The target is the two-component response regulator ORR12 from rice (Oryza sativa subsp. japonica): MSSPHVLVVDDTLVDRHVVSMALMRHNVRVTAVESVMQALMFLDSEHDVNMIVSDYCMPDMTGYDLLMEVKKSPKLAHLPVVIASSDNIPERIRKCLDGGAKDYILKPVKIVDLPRILNYI

The starting antibody Fv, numbered sequentially along its heavy (H:) and light (L:) chains, is: VH: QVQLVQSGAEVKKPGASVKVSCKASGYTFTINLINWVRQAPRQGLEWMGMIDPGSGETRYAQKFKDRVTMTRDTSTSTVYMELSSLRSEDTAVYYCARLESGPSPTLKEYWGQGTLVTVSS VL: DIVMTQTPLSLSVTPGQPASISCRSSESSDEDDDFYLFYWYLHKPGQPPQLLIYLVDKRTSGVPDRFSGSGSGTDFTLKISRVEAEDVGVYYCMQEYDAVFTFGGGTKVEIK

Structure prediction before any mutation:
Amino acid sequence: MSSPHVLVVDDTLVDRHVVSMALMRHNVRVTAVESVMQALMFLDSEHDVNMIVSDYCMPDMTGYDLLMEVKKSPKLAHLPVVIASSDNIPERIRKCLDGGAKDYILKPVKIVDLPRILNYI
Amino acid sequence: QVQLVQSGAEVKKPGASVKVSCKASGYTFTINLINWVRQAPRQGLEWMGMIDPGSGETRYAQKFKDRVTMTRDTSTSTVYMELSSLRSEDTAVYYCARLESGPSPTLKEYWGQGTLVTVSS
Amino acid sequence: DIVMTQTPLSLSVTPGQPASISCRSSESSDEDDDFYLFYWYLHKPGQPPQLLIYLVDKRTSGVPDRFSGSGSGTDFTLKISRVEAEDVGVYYCMQEYDAVFTFGGGTKVEIK
């Protein structure tokens, strides 16, 4: 039985590192990319991703844009998407959840967030 | 093959500054954090800080935050650590290191060879 | 500021006997207990530090299985089931939180 595989999408190296190490501590396989376009290119190939954890604010495309691309794709729509953002903006949170995100987590990702995040797999 | 090559040993007087360089090769310079660690004679290891080579973002240990500046030059794939207002207790071997970071297929650390900085009156 | 306290400060071990090194983080009483990531290093003079254990309990490739890490919250332990001559050196724990790292004070391990 293989461990879960999470795709982490974040343009900030420090934030990408912190989320990835927290996931790996819980025996999760992690692939980390720095943009929505890199994420979509990875997801277009053969992969075994079980969840996407994405930042919101990224150059060119947002985590919401990634969410929409994932949810409109018949191949990918089943993937849970969690948004991890520094911004506690109620309208943005509602927009992401209404758009099909499983959750919206404030950075830095905390211990209490990890069981909830992993339950969506 | 990954290498981190540091500048040579330095002798400084109290009150001066020192700038140690660390040239990275064998990988894409911007994909991993670079950390600085020192060890004074007969002392333990001390983490001084890190730099994101892509963005230039830094995090510093509280002990050093007022005296340390870390920078990089992406055109030469080189990071720098500058320590100012030197004291005799700053005599140490200074290392740059690519420590465990991000979801790399290889979880390998790479360390520079160390740079001896001697502060004497 | 986080302080990492290692015990003991030194350890003299008969070859083939077990050794145990403890590390405690000063960060306490907070709901963040399980978010701290711990690492164990062996440092021999004239060499860079060698990572033995990462993410609390995971052995780095090539590290013998006589080394094991454990712990949670603020208390972490490195165990060596049978100490060998090549294990002599200074052992450091290191904590990571939000990409900020802190080394413990070190534990010198010697063969008697």
């Amino acid at each position: 039985m293989s461990s879960p595989h999470v795709l982490v999408v974040d343009d900030t190296l420090v934030d990408r590192h912190v989320v990835s190490m927290a996931l790996m501590r819980h025996n999760v396989r992690v692939t980390a990319v720095e943009s929505v376009m890199q994420a979509l290119m990875f997801l277009d190939s053969e992969h075994d991703v079980n969840m996407i954890v994405s930042d919101y604010c990224m150059p060119d495309m947002t985590g919401y844009d990634l969410l929409m691309e994932v949810k409109k794709s018949p191949k990918l729509a089943h993937l849970p998407v969690v948004i991890a953002s520094s911004d506690n903006i109620p309208e943005r949170i509602r927009k992401c959840l209404d758009g099909g995100a499983k959750d919206y987590i404030l950075k830095p990702v905390k211990i209490v967030d990890l069981p909830r995040i992993l339950n969506y797999i | 093959q990954v290498q981190l090559v540091q500048s040579g040993a330095e002798v400084k007087k109290p009150g001066a500054s020192v700038k140690v360089s660390c040239k990275a090769s064998g990988y894409t310079f911007t994909i991993n954090l670079i950390n600085w660690v020192r060890q004074a004679p007969r002392q333990g290891l001390e983490w001084m800080g890190m730099i994101d080579p892509g963005s230039g973002e830094t995090r510093y240990a509280q002990k050093f935050k007022d005296r340390v500046t870390m920078t990089r030059d992406t055109s030469t794939s080189t990071v720098y650590m500058e320590l100012s207002s030197l004291r005799s207790e700053d005599t140490a071997v200074y290392y740059c290191a690519r420590l465990e970071s991000g979801p790399s297929p290889t979880l390998k650390e790479y360390w520079g060879q160390g740079t001896l900085v001697t502060v004497s009156s | 500021d986080i302080v990492m306290t290692q015990t003991p400060l030194s350890l003299s071990v008969t070859p083939g006997q077990p050794a145990s090194i403890s590390c405690r983080s000063s960060e306490s009483s907070d709901e963040d207990d399980d978010f701290y990531l711990f690492y164990w290093y062996l440092h021999k003079p004239g060499q860079p530090p060698q990572l033995l254990i990462y993410l609390v309990d995971k052995r780095t490739s090539g590290v013998p299985d006589r080394f094991s890490g454990s712990g949670s919250g603020t208390d972490f332990t490195l165990k060596i089931s049978r100490v060998e001559a090549e294990d002599v050196g200074v052992y450091y724990c290191m904590q990571e939180y939000d990409a900020v790292f802190t080394f413990g004070g070190g534990t010198k391990v010697e063969i008697k």

All structures and changes in binding described here are computed, and none has been tested experimentally.

What happens with H:Ser101→Ala, L:Tyr36→Ala and L:Lys58→Phe? The serine touches target His17, the tyrosine has no steady partner, and the lysine hydrogen-bonds to Asn27 near Arg25 (target residues carry no prefix).

Predicted affinity is far lower, so the starting design stays. The mutant cannot be placed reliably on the target, leaving the cause unknown.

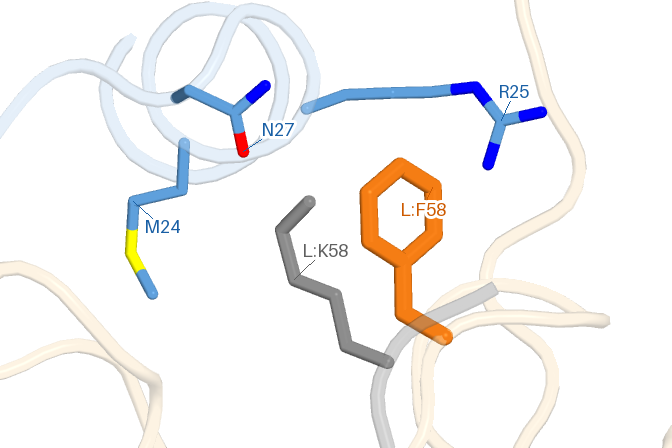
L:Lys58→Phe beside Met24, Arg25 and Asn27, with the old side chain gray, the new one orange and target residues blue. Throughout, dashed lines are the polar contacts of just the one model drawn; the text counts only contacts that most of the models share.

How do L:Asp33→Gly, L:Tyr36→Ala and L:Leu37→Phe fare, when only the leucine has steady partners, Met21 and Arg25?

This mutant outperforms the start in silico and becomes the best design so far. The pose shifts: L:Phe37 covers Val18, Met21 and Ala22, the backbones of L:Gly33 and L:Ala36 hydrogen-bond to Ile111 and Arg25 respectively, and L:Asp34 pairs with Lys110. Together, the replacements may seat this loop better against the hydrophobic helix face.

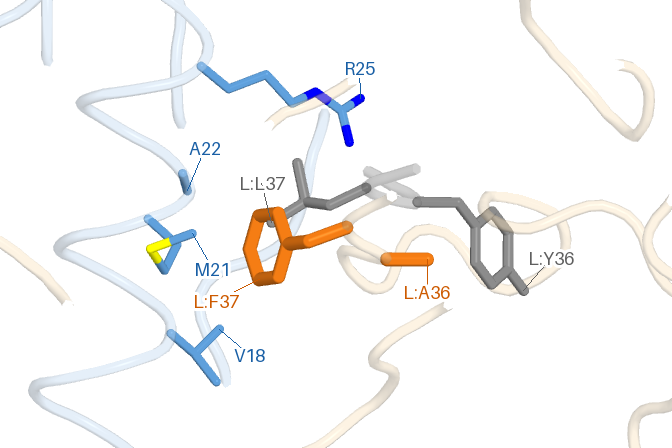
L:Leu37→Phe and L:Tyr36→Ala with Val18, Met21, Ala22 and Arg25.

What follows from H:Thr30→Ser, L:Gly33→Asp and L:Phe35→Tyr? The threonine grazes Leu13, Arg16 and Glu34, the glycine bonds to Ile111, and the phenylalanine lies among Val18, Ala22, Val109, Lys110, Ile111 and Leu114.

Predicted affinity is about the same, and nothing is kept. L:Asp33 preserves the backbone bond and L:Tyr35 hydrogen-bonds to His26, but L:Tyr35 and L:Phe37 both lack the earlier Val18 contact, perhaps cancelling any gain.

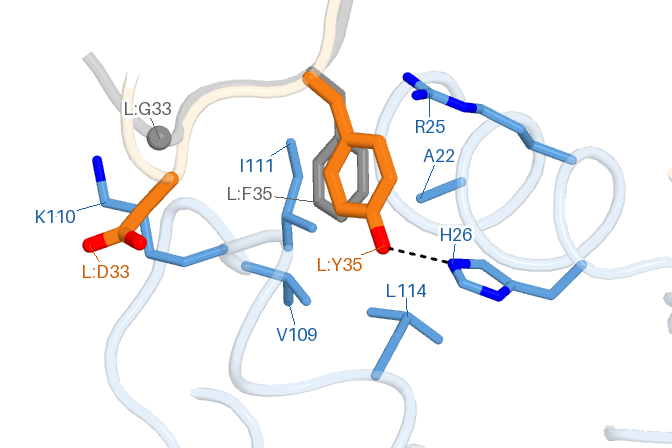
L:Phe35→Tyr and L:Gly33→Asp with target residues including His26, Lys110 and Ile111.

What does H:Thr30→Ser do alone, at the fringe of Leu13, Arg16 and Glu34?

It is predicted to strengthen binding and is carried forward. The serine now hydrogen-bonds to Glu34, which H:Ile31 also contacts. Dropping the methyl may let the hydroxyl reach the carboxylate, although the previous mutant lacks this bond, so context seems to matter.

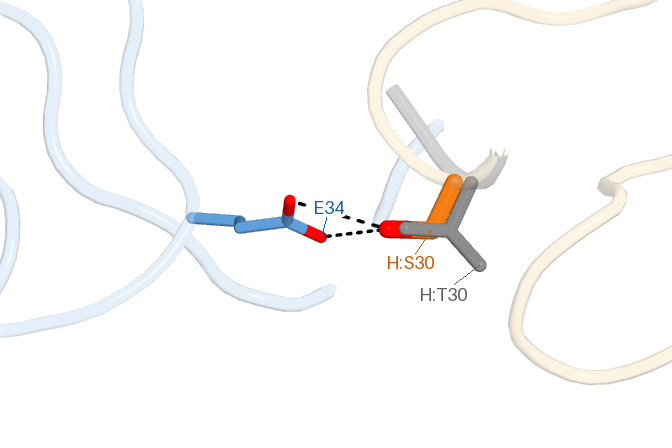
H:Thr30→Ser beside Glu34.

How about H:Gly102→Leu, L:Asp34→Glu and L:Ala36→Trp? The glycine skims Val30 and Thr31, the aspartate forms a salt bridge with Lys110, and the alanine now just brushes Arg25.

The mutant slightly underperforms the best design so far in silico and is dropped. The salt bridge survives and H:Leu102 reaches Ala32, but losing the bond between H:Ser30 and Glu34, among other contacts, may outweigh the additions.

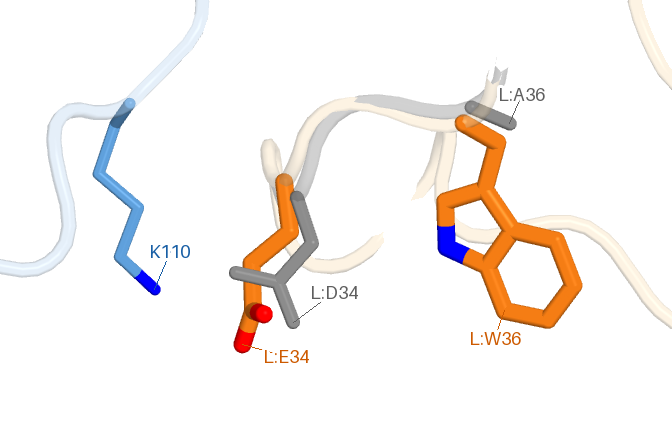
L:Asp34→Glu and L:Ala36→Trp, shown with Lys110.

Does L:Phe101→Tyr matter, given that this phenylalanine has no consistent target contact?

It is predicted to weaken binding, so phenylalanine stays. The tyrosine only grazes His17, while H:Ser30 and H:Ile31 lose Glu34. The added hydroxyl may disturb the fit indirectly.

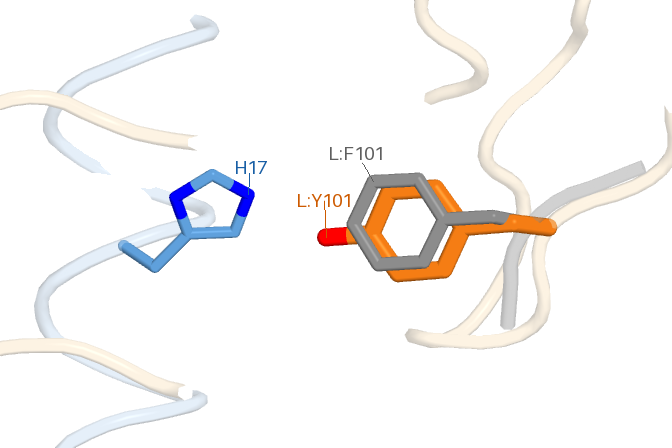
L:Phe101→Tyr near His17.

What comes of H:Pro53→Ile, L:Phe37→Trp and L:Lys58→Glu? The proline brushes Leu13, the phenylalanine covers Val18, Met21 and Ala22, and the lysine lies against Arg25 while bonding to Asn27.

Predicted affinity is lower, and the replacements are discarded. In a shifted pose, L:Trp37 misses Ala22, L:Glu58 lacks the Asn27 bond, and H:Ile53 finds no lasting partner. The larger ring may fit the helix less well, but its effect is not isolated.

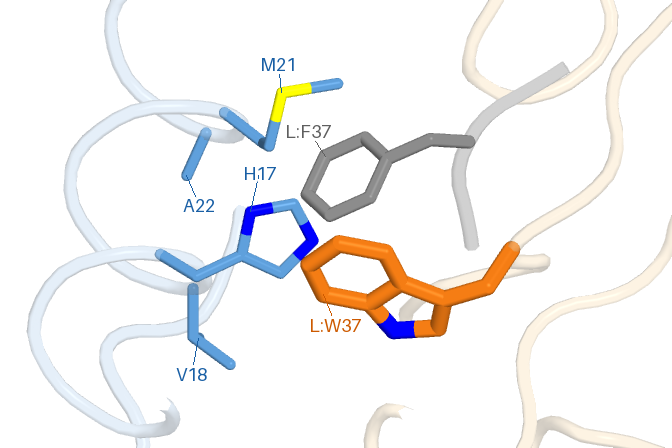
L:Phe37→Trp with His17, Val18, Met21 and Ala22.

What is the effect of L:Gly33→Glu, where glycine hydrogen-bonds to the Ile111 backbone?

Predicted affinity is essentially unchanged, and glycine remains. Glutamate makes the same bond, as aspartate does, suggesting that this position works mainly through its backbone.

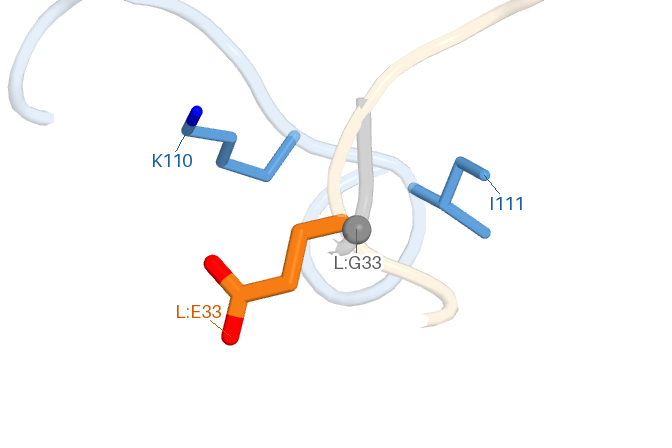
L:Gly33→Glu beside Lys110 and Ile111.

Where do L:Gly33→Phe, L:Glu96→Leu and L:Ala99→Trp lead? The glycine bonds to Ile111, the glutamate hydrogen-bonds to His17, and the alanine rests against Val14.

They are predicted to impair binding severely and are set aside. No dependable pose emerges. Removing a polar partner of His17 or crowding Val14 could be responsible, but neither is established.

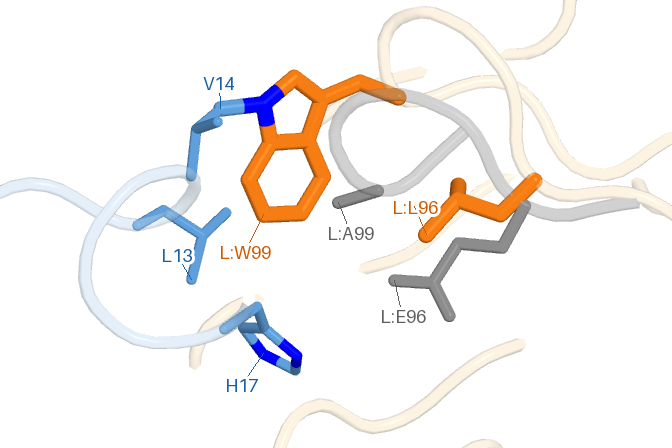
L:Ala99→Trp and L:Glu96→Leu with Leu13, Val14 and His17, the old binder overlaid on the new pose.

What if H:Gly102→Leu accompanies L:Asp32→Asn and L:Phe35→Leu? The glycine skims Val30 and Thr31, the aspartate's backbone bonds to Lys110, and the phenylalanine spans the patch from Val18 to Leu114.

In silico the mutant underperforms, leaving the best design so far unchanged. L:Asn32 keeps the bond, H:Leu102 has no steady partner, and L:Leu35 falls short of Val18. That patch may prefer a broad aromatic side chain.

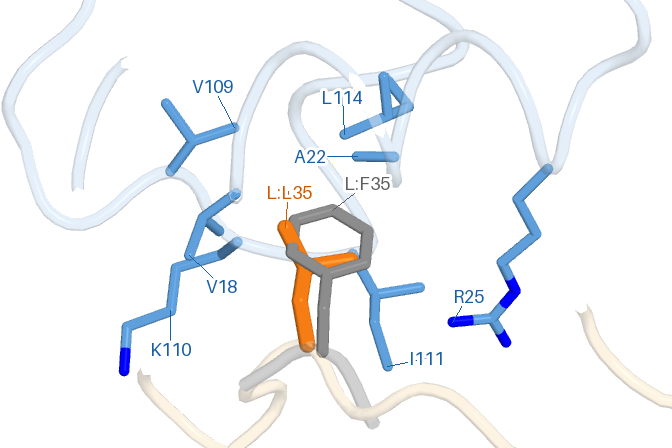
L:Phe35→Leu with target residues including Val18, Ala22, Ile111 and Leu114.

How do H:Ser101→Met, L:Phe35→Trp and L:Phe37→Val compare? The serine now lightly touches Ser20, and both rings meet Val18 and Ala22, among other residues.

Predicted affinity is much lower, and none is retained. H:Met101 reaches Met21 and Met24, but L:Val37 holds only Met21, and L:Trp35 loses contacts including Val18 and Leu114. Poorer coverage of this hydrophobic surface is a plausible cause.

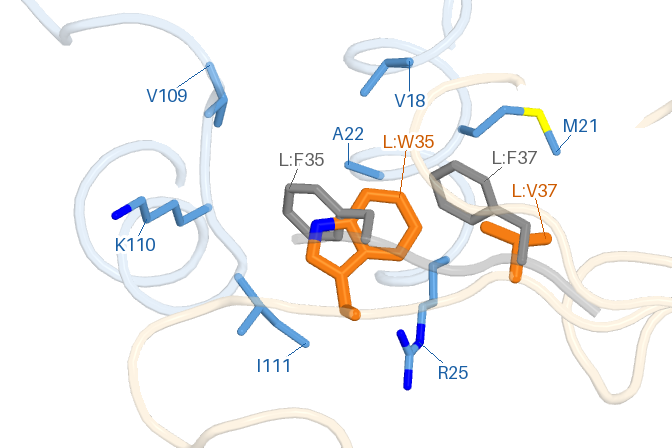
L:Phe35→Trp and L:Phe37→Val with target residues including Val18, Met21, Ala22 and Arg25.

What results from H:Gly102→Leu, H:Pro105→Gly and L:Phe38→Leu? The glycine lies near Val30 and Thr31, the proline leans on Arg29, and the phenylalanine has no regular target partner.

The mutant roughly matches the best design so far in silico and is not adopted. H:Leu102 and H:Gly105 merely brush Val30 and Arg29 respectively, and L:Leu38 stays unengaged. A new backbone bond from H:Pro103 to Arg29 may compensate for looser packing.

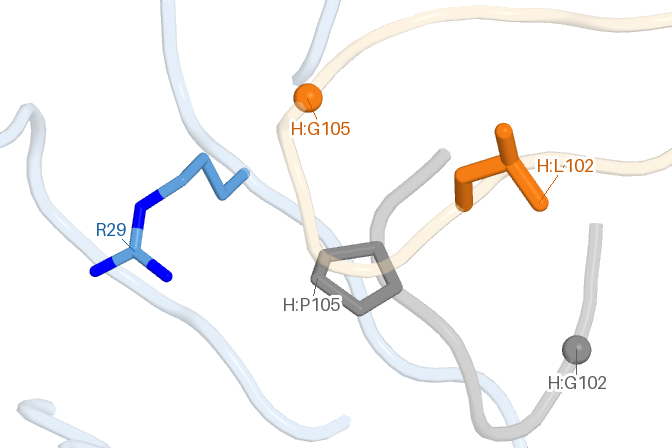
H:Pro105→Gly and H:Gly102→Leu with Arg29, the old binder overlaid on the new pose.

What do H:Thr28→Arg, H:Pro103→Ser and L:Phe35→Trp bring? The threonine grazes Glu34, the proline grazes Thr31, and the phenylalanine sits between Val18, Ala22 and the Ile111 region.

They are predicted to improve binding, and all are kept. H:Arg28 forms a salt bridge with Glu34, while H:Ser103 just reaches Val30. L:Trp35 gives up Val109 but adds Arg25 and His26, this time retaining Val18 and Leu114, perhaps because L:Phe37 is present. Charge pairing and wider aromatic contact may both contribute.

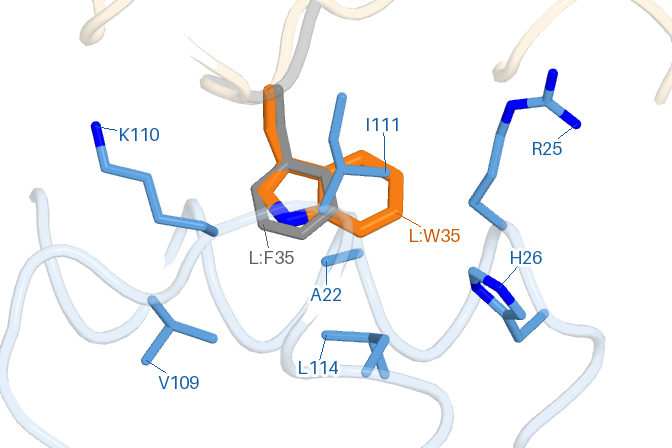
L:Phe35→Trp with target residues including Ala22, Arg25, His26 and Leu114.

How does L:Val56→Asp fare, where valine makes only glancing contact with Arg25?

Predicted affinity is lower, so valine stays. Aspartate forms a salt bridge with Arg25, yet H:Leu99 loses His17 and L:Phe37 loses Val18. The charge pair may not repay the lost packing and the cost of shedding water.

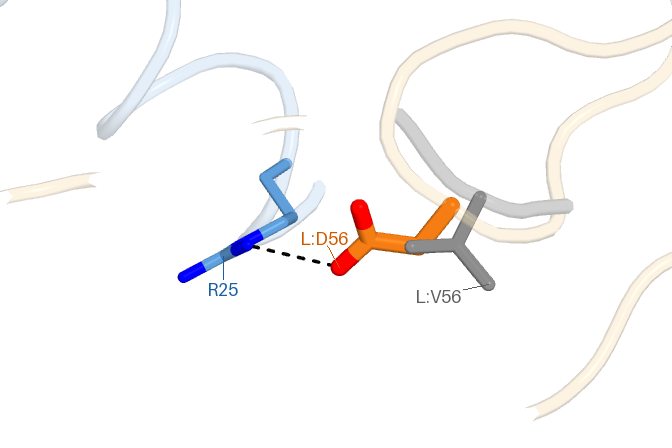
L:Val56→Asp beside Arg25.

The best design overall carries H:Thr28→Arg, H:Thr30→Ser, H:Pro103→Ser, L:Asp33→Gly, L:Phe35→Trp, L:Tyr36→Ala and L:Leu37→Phe. Its interface is confidently modelled, and its predicted affinity is far higher than the start's: VH: QVQLVQSGAEVKKPGASVKVSCKASGYRFSINLINWVRQAPRQGLEWMGMIDPGSGETRYAQKFKDRVTMTRDTSTSTVYMELSSLRSEDTAVYYCARLESGSSPTLKEYWGQGTLVTVSS VL: DIVMTQTPLSLSVTPGQPASISCRSSESSDEDGDWAFFYWYLHKPGQPPQLLIYLVDKRTSGVPDRFSGSGSGTDFTLKISRVEAEDVGVYYCMQEYDAVFTFGGGTKVEIK

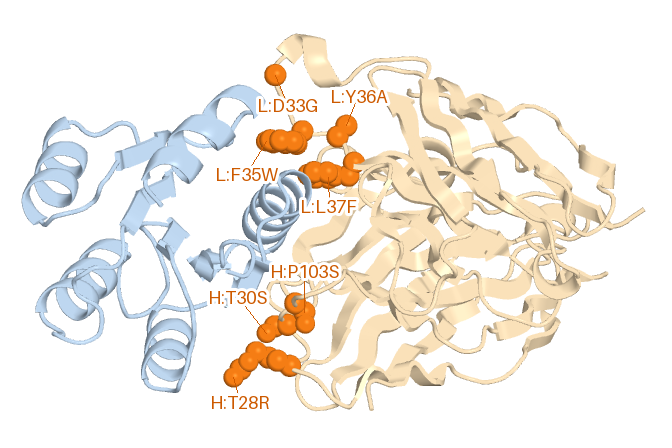
The final complex, with the target pale blue, the binder pale orange and side chains that differ from the start as orange spheres.

The predictions favor aromatic cover for the target's hydrophobic surface: L:Phe37 over Val18, Met21 and Ala22, with L:Trp35 extending to Ile111 and Leu114. Alongside, they favor backbone bonds from L:Asp32 and L:Gly33 and an acidic L:Asp34 facing Lys110. Near Glu34 they favor the small hydroxyl of H:Ser30, the only gain isolated by a single replacement, and possibly the positive charge of H:Arg28.

They also support keeping L:Glu96 and L:Lys58 as polar partners for His17 and Asn27, and a small L:Ala99 against Val14, while avoiding shrinking L:Trp35 or resizing L:Phe37, though this evidence comes from combined replacements. Individually, they disfavor L:Phe101→Tyr and L:Val56→Asp, where added polarity comes with lost contacts elsewhere.